The target was an FeS cluster biogenesis domain-containing protein.

Target sequence: MSNETRDQAAERARALPEADRLSLTEAAATHIGGLMKNEPSALGLRVGVKKSGCSGFGYVMDFARDIEQDDYAFDCDGLFLICDAESFPMLKGSTLDYVVNGLSRLLQFKNPNVVDSCGCGESFTVKETSPAHV

Starting nanobody, numbered sequentially like the target: QVQLQESGGGLVQAGGSLRLSCAASGFIDSIVAVGWYRQAPGKEREFVAAIAFNGGTDYADSVKGRFTISRDNAKNTVYLQMNSLKPEDTAVYYCAAITLLDDRFSRYWGQGTQVTVSS

Here is the predicted structure of the unmutated complex.
């Protein structure tokens, strides 16, 4: 088994057409940057998909500690979004945003591969280190 | 835990076809994407094809137009249809599954199946 470096994964991501790359809004970068301060060993934020009831899928993020073979690492001004090659076809061209929606604050993907999305299918859980959940 | 079992490998003449299967068992509801990789003798393992649970696919340039990845949800099985096989396709083929459980990502590998393409 060999892990790749983040630089190798970033080079792989730069070879993709710009329209296929993952990106962050400024709001998402600010929010994730704050979370990353509590995770100094993290290389970036791994993004992926989960099965969900409303639209059939949802998005999930977790801090990445290593780079797997053929991962993409998208450099968003020093903050990296990391995606495995297997999941990437579903996420191509998506932008991660941090959205306030009523009483909720959510990280939300805007995914051009989804024509009709359910409003409840975009809830994400990011691992947090906190004595109180919210 | 997820277990992956590849099958369908074998010896085939150049220009022939094979269909590989990757059958998943165990905690299969957590699988969100499946890919195929291959490793030829003396080379590093390389990506071949992927399918996400929404049906999105991607392929390595070396196999585009010749290989097709597909999924049968009723059988929890992903297939790799390999057409127009060439001697350079000779390798051990591995499937890999990305799982998401309790918001944690994991990758599980199968044991591999040998494909040998004779000239």
């Amino acid at each position: 088994m060999s892990n790749e470096t983040r630089d190798q994964a970033a080079e792989r991501a730069r070879a993709l057409p710009e329209a296929d790359r993952l990106s962050l809004t400024e709001a998402a970068a600010t929010h994730i940057g704050g979370l990353m301060k509590n995770e100094p060993s993290a290389l970036g934020l791994r993004v992926g998909v989960k099965k969900s009831g409303c639209s059939g899928f949802g998005y999930v993020m977790d801090f990445a500690r290593d780079i797997e073979q053929d991962d993409y690492a998208f450099d968003c001004d020093g903050l990296f979004l990391i995606c495995d090659a297997e999941s990437f076809p579903m996420l191509k061209g998506s932008t991660l945003d941090y959205v306030v929606n009523g009483l909720s604050r959510l990280l939300q993907f805007k995914n051009p591969n989804v024509v009709d999305s359910c409003g409840c299918g975009e809830s994400f859980t990011v691992k947090e280190t906190s004595p109180a959940h919210v | 835990q997820v277990q992956l079992q590849e099958s369908g490998g074998g010896l085939v003449q150049a220009g022939g076809s094979l269909r590989l299967s990757c059958a998943a068992s165990g905690f299969i509801d957590s699988i969100v994407a499946v890919g195929w990789y291959r490793q030829a003798p003396g080379k590093e393992r390389e990506f071949v094809a992927a399918i996400a649970f929404n049906g999105g696919t991607d392929y390595a340039d070396s196999v585009k137009g010749r290989f097709t990845i597909s999924r049968d949800n009723a059988k929890n099985t992903v297939y790799l249809q390999m057409n127009s096989l060439k001697p350079e396709d000779t390798a051990v083929y591995y499937c890999a599954a990305i799982t998401l459980l309790d918001d944690r990502f994991s990758r599980y590998w199968g044991q591999g199946t040998q494909v040998t393409v004779s000239s």

All structures and outcomes described here were computed from predictions of the binding interface, and none was measured.

## Design 1: G35N

The first replacement put asparagine at G35 in the binder's CDR1, where glycine had only grazed target E86. Due to G35N, the predicted interaction was undermined, and the binder could not be placed with confidence. Glycine has no side chain, so there may have been too little room for one here. The starting design remained the parent sequence.

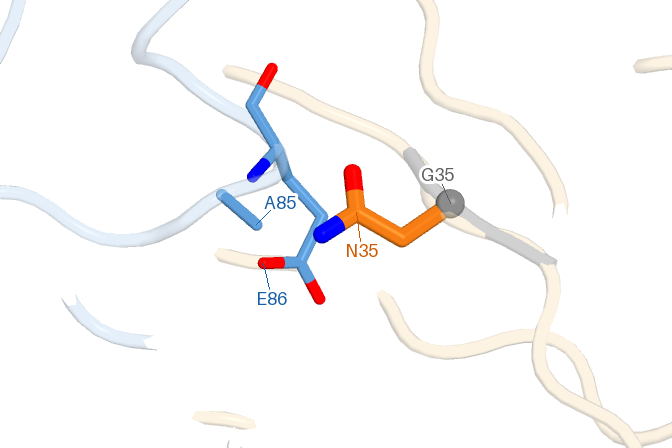
G35N is laid onto the parent's pose, with the old residue in gray, the new side chain in orange and target A85 and E86 in blue. The close-ups each come from a single predicted structure, whose polar contacts are dashed; a bond that most other predictions lack is treated as absent in the text.

## Design 2: A33K

Binder A33, also in CDR1, rested against target E86 and was replaced by lysine. The A33K variant led to a predicted loss of affinity and gave no reliable pose. Lysine beside glutamate can form a salt bridge, but its long side chain probably did not fit where a methyl group had sat.

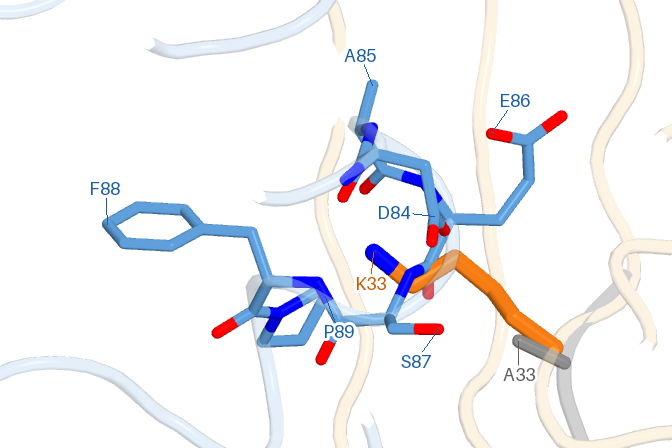
A33K is overlaid on the parent's pose beside target residues D84 through P89.

## Design 3: V34I

V34I added a carbon to a CDR1 valine that made only slight contact with target E86. The predicted outcome was a loss of affinity, with no dependable placement of the binder. The contacts did not explain this result.

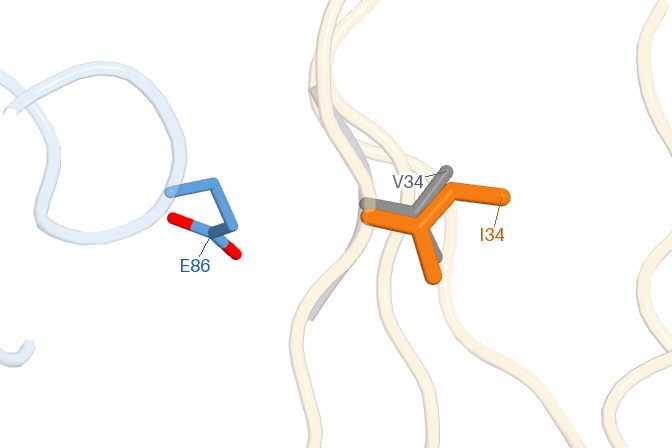
V34I is shown with target E86.

## Design 4: D58Y

In the binder's CDR2, D58 lay at the fringe of target Y72, P89 and K92 and was changed to tyrosine. D58Y likely made the nanobody a looser binder than the parent sequence, and its modelled position was uncertain. Removing a negative charge near K92 may have cost some attraction, or the ring may have been too bulky.

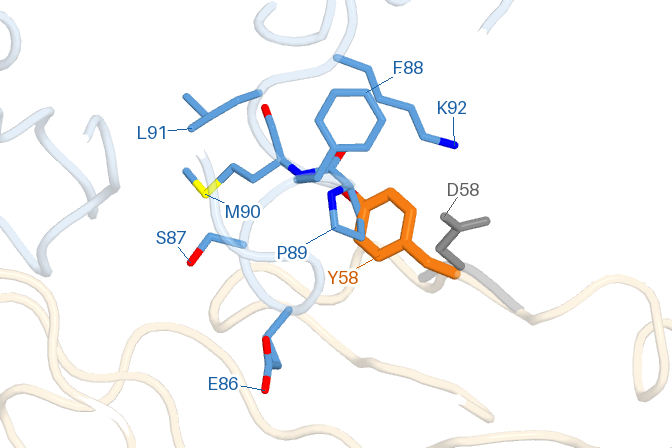
D58Y is laid onto the parent's pose alongside target residues E86 through K92.

## Design 5: R107H

Histidine replaced binder R107, a CDR3 arginine that formed salt bridges with target E68, D71 and E86. Here R107H lowered predicted binding, and no trustworthy complex emerged. Histidine is shorter than arginine and mostly uncharged at neutral pH, so it was probably a poor partner for this acidic cluster.

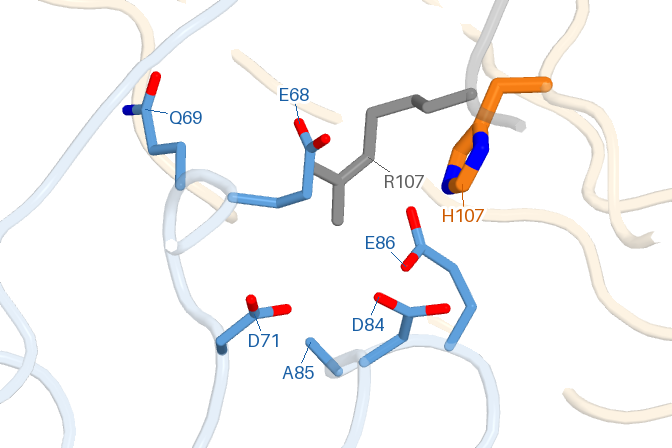
R107H is shown with target residues including E68, D71, D84 and E86.

## Design 6: T57I

Binder T57 in CDR2, which brushed target P89 and K92, became isoleucine. In the T57I variant, the computed association with the target was weaker than in the parent sequence, and the pose was unresolved. Such faint contacts offered little explanation, although the threonine hydroxyl may have helped the binder keep its local shape.

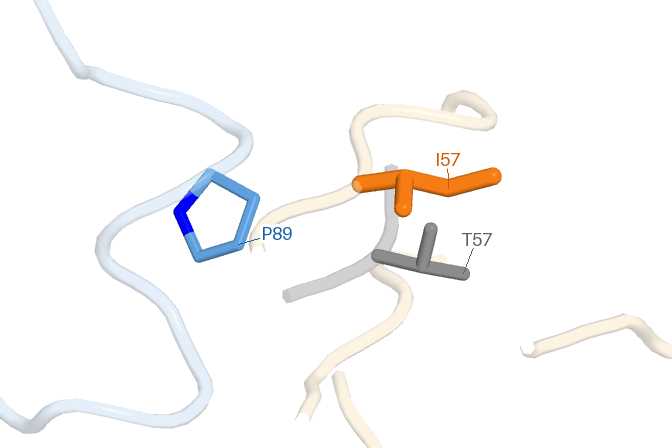
T57I is shown with target P89.

## Design 7: F105N

The ring of binder F105 in CDR3 lay across target R46, V47, G48, V60 and D62, and this design exchanged it for asparagine. Due to F105N, the modelled interaction was weakened, leaving no convincing bound arrangement. A small polar amide probably could not cover this stretch of target strands as a broad, nonpolar ring had.

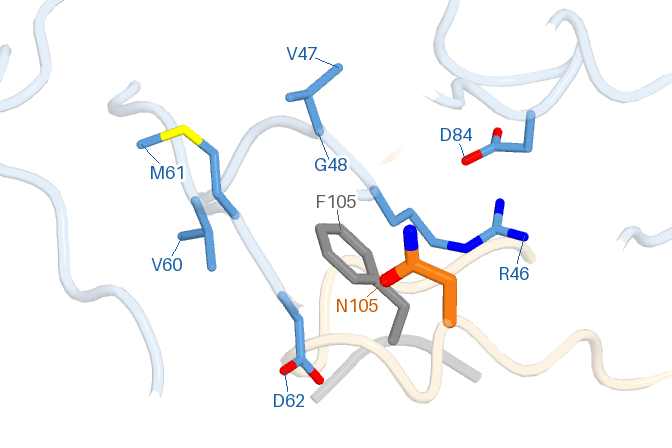
F105N is overlaid on the parent's pose near target R46, V47, G48, V60 and D62.

## Design 8: V32I

V32I lengthened a CDR1 side chain that sat against target V49. This variant brought a drop in predicted affinity and could not be positioned reliably. Both residues are hydrophobic and branched at the same atom, which suggests that the extra size was the difficulty.

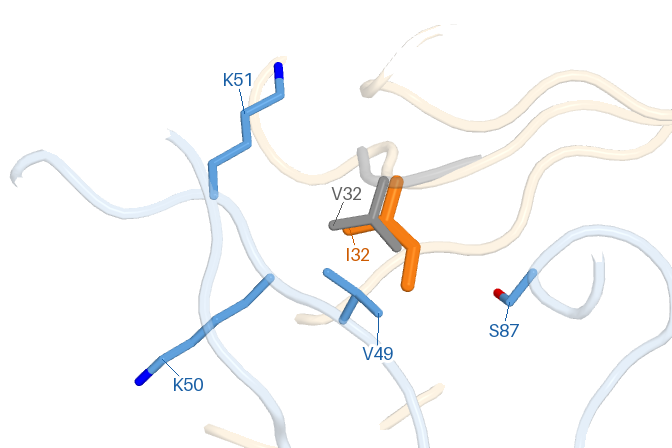
V32I is shown with target V49, K50, K51 and S87.

## Design 9: F53P

Proline replaced binder F53, whose ring reached from CDR2 to target V49, K50, K51, F57 and M90. For F53P, the prediction was reduced affinity, without a credible pose. Losing the broad aromatic contact was a likely cause, and proline may also have distorted the loop. The parent sequence was still the starting design.

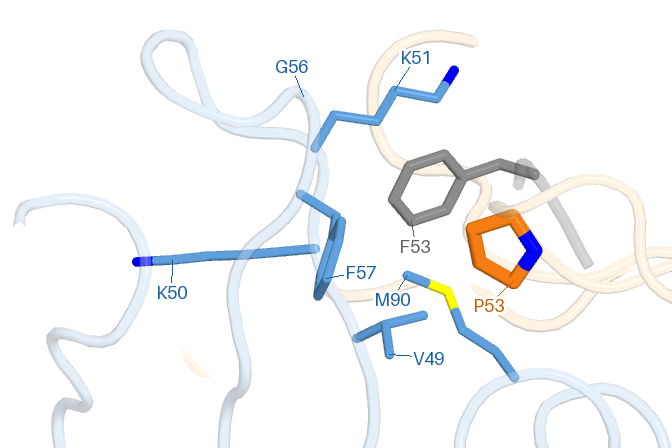
F53P is laid onto the parent's pose near target V49, K50, K51, F57 and M90.

## Design 10: G56N

Binder G56 in CDR2 scarcely reached target P89 and was replaced by asparagine. G56N was predicted to make the nanobody a tighter binder than the parent sequence.

The new side chain leaned on P89 and formed a hydrogen bond to its backbone. Elsewhere, binder R107 lost its salt bridge with target E68. The amide apparently had room to reach a backbone partner that glycine had left unused, which may have outweighed that loss. G56N was carried forward in the parent sequence.

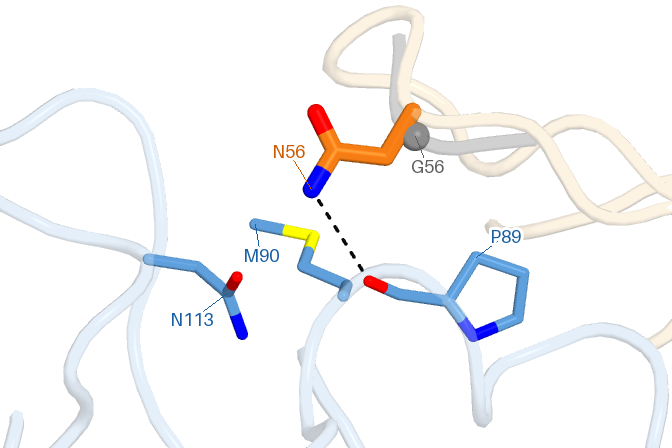
G56N is shown with target P89, M90 and N113.

## Design 11: N54L

With G56N in place, leucine was put at binder N54, a CDR2 residue that touched target M90. Here N54L sharply lowered predicted binding, and the binder had no well-defined placement. Leucine might seem a natural neighbor for methionine, but asparagine can support turns through hydrogen bonds and unusual backbone angles. The loop may have depended on those properties.

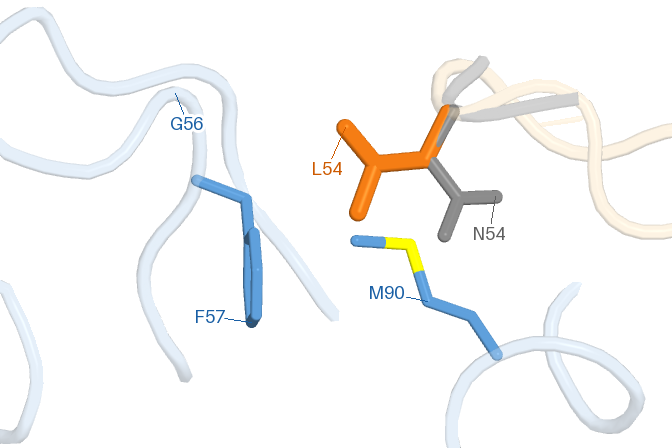
N54L is overlaid on the parent's pose with target G56, F57 and M90.

## Design 12: I98P

Binder I98, at the base of CDR3, pressed against target D84 and E86 and was changed to proline. In the I98P variant, binding was expected to be far weaker than in the parent sequence, and no reliable complex was obtained. Proline restricts the backbone and lacks an amide hydrogen, so it may have reshaped CDR3 as well as removing the isoleucine's packing.

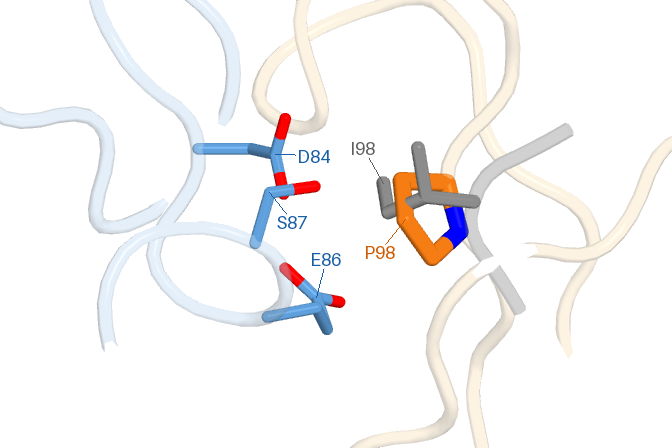
I98P is laid onto the parent's pose with target D84, E86 and S87.

## Design 13: F53Q

Glutamine replaced binder F53, which in the current parent sequence contacted target K51, G56 and F57. Due to F53Q, the predicted interaction was severely undermined, and the pose was uncertain. Glutamine does not constrain the backbone as proline does, so the simplest inference from both replacements was that the aromatic ring itself mattered.

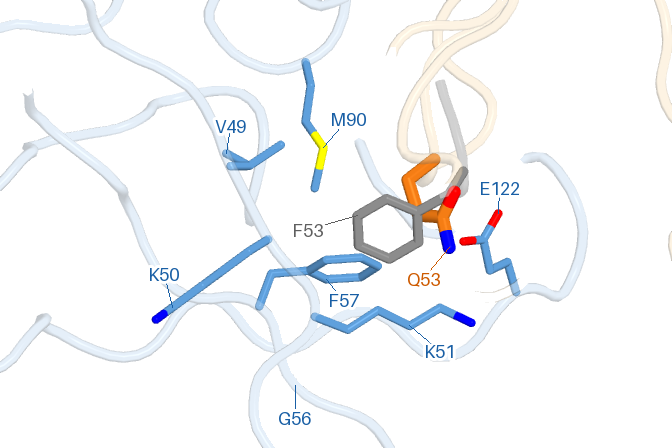
F53Q is shown with target residues including K51, G56, F57 and M90.

## Design 14: L100V

L100V shortened a CDR3 side chain that lay against target K50 and V60. This variant produced a large gain in predicted affinity.

Valine kept both partners, and the contact changes appeared elsewhere. Binder D103 gained a salt bridge with target K50, while binder F47 and F105 regained contacts with target D70 and V47, respectively. Binder F53 lost touch with target G56. The smaller residue may have let CDR3 settle more snugly against the target's strands. L100V joined G56N in the parent sequence.

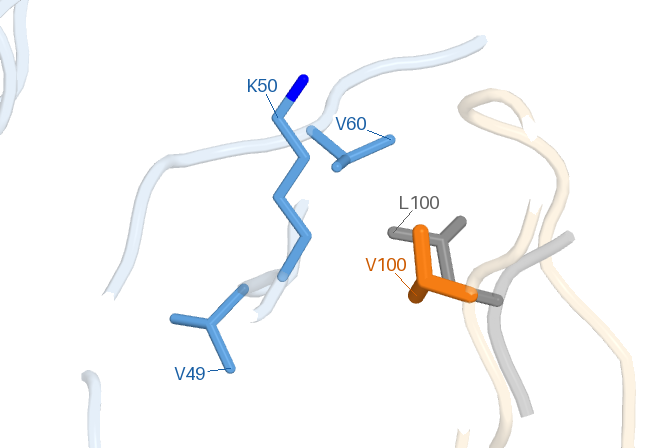
L100V is shown with target V49, K50 and V60.

## Design 15: N54W

Binder N54, still resting on target M90, was replaced by tryptophan. The predicted outcome for N54W was a large loss of affinity, with no dependable pose, so the parent sequence was kept. Leucine and tryptophan had both fared badly here, suggesting that a compact polar residue suited this loop better than added hydrophobic surface.

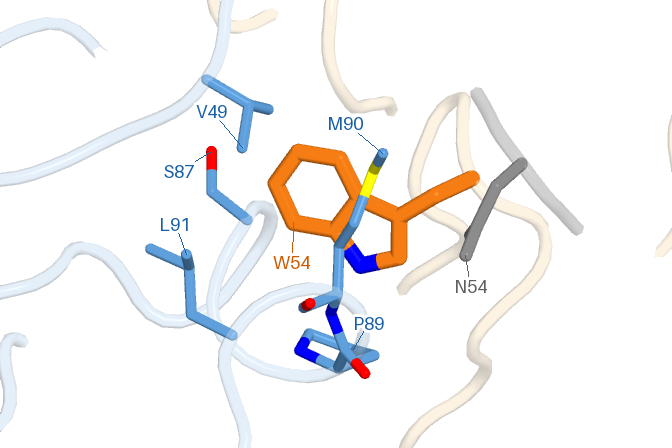
N54W is overlaid on the parent's pose near target V49, S87, P89, M90 and L91.

## What the predictions favor

The best design overall was design 14, which carried G56N and L100V. It was predicted to bind far better than the starting nanobody, although confidence in its modelled interface was only moderate.

Final sequence: QVQLQESGGGLVQAGGSLRLSCAASGFIDSIVAVGWYRQAPGKEREFVAAIAFNGNTDYADSVKGRFTISRDNAKNTVYLQMNSLKPEDTAVYYCAAITVLDDRFSRYWGQGTQVTVSS

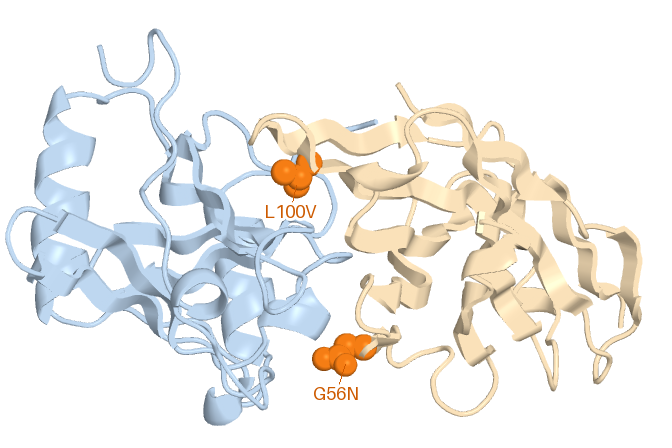
The whole final complex is shown with the target in pale blue, the binder in pale orange and the side chains that differ from the start as orange spheres.

Against this target, the predictions favor aromatic rings at binder positions 53 and 105. In the final model, F53 covered target V49 through K51, F57 and M90, while F105 covered target R46 through G48 and V60. Nearby hydrophobic residues are best kept compact, with valine preferred to isoleucine at binder position 32 and to leucine at position 100.

Around target E86, the preference is for small binder residues at A33 and G35, valine at 34, isoleucine at 98 and a long, positive side chain at R107, which bridged target E68 and E86 in the final model. Binder framework residues Y37 and F47 also met this acidic region, though neither was varied. The target's lysines paired with acidic binder residues, K92 with D58 and K50 with the untested D103. In CDR2, the predictions favor asparagine at position 54 beside target M90, asparagine at 56 to reach the backbone of target P89, and threonine at 57.

The changes to avoid are removing the aromatic rings, neutralizing binder R107, enlarging binder positions 32 through 35, putting proline at 53 or 98, and trading the polar residues at 54, 57 or 58 for larger, more hydrophobic ones.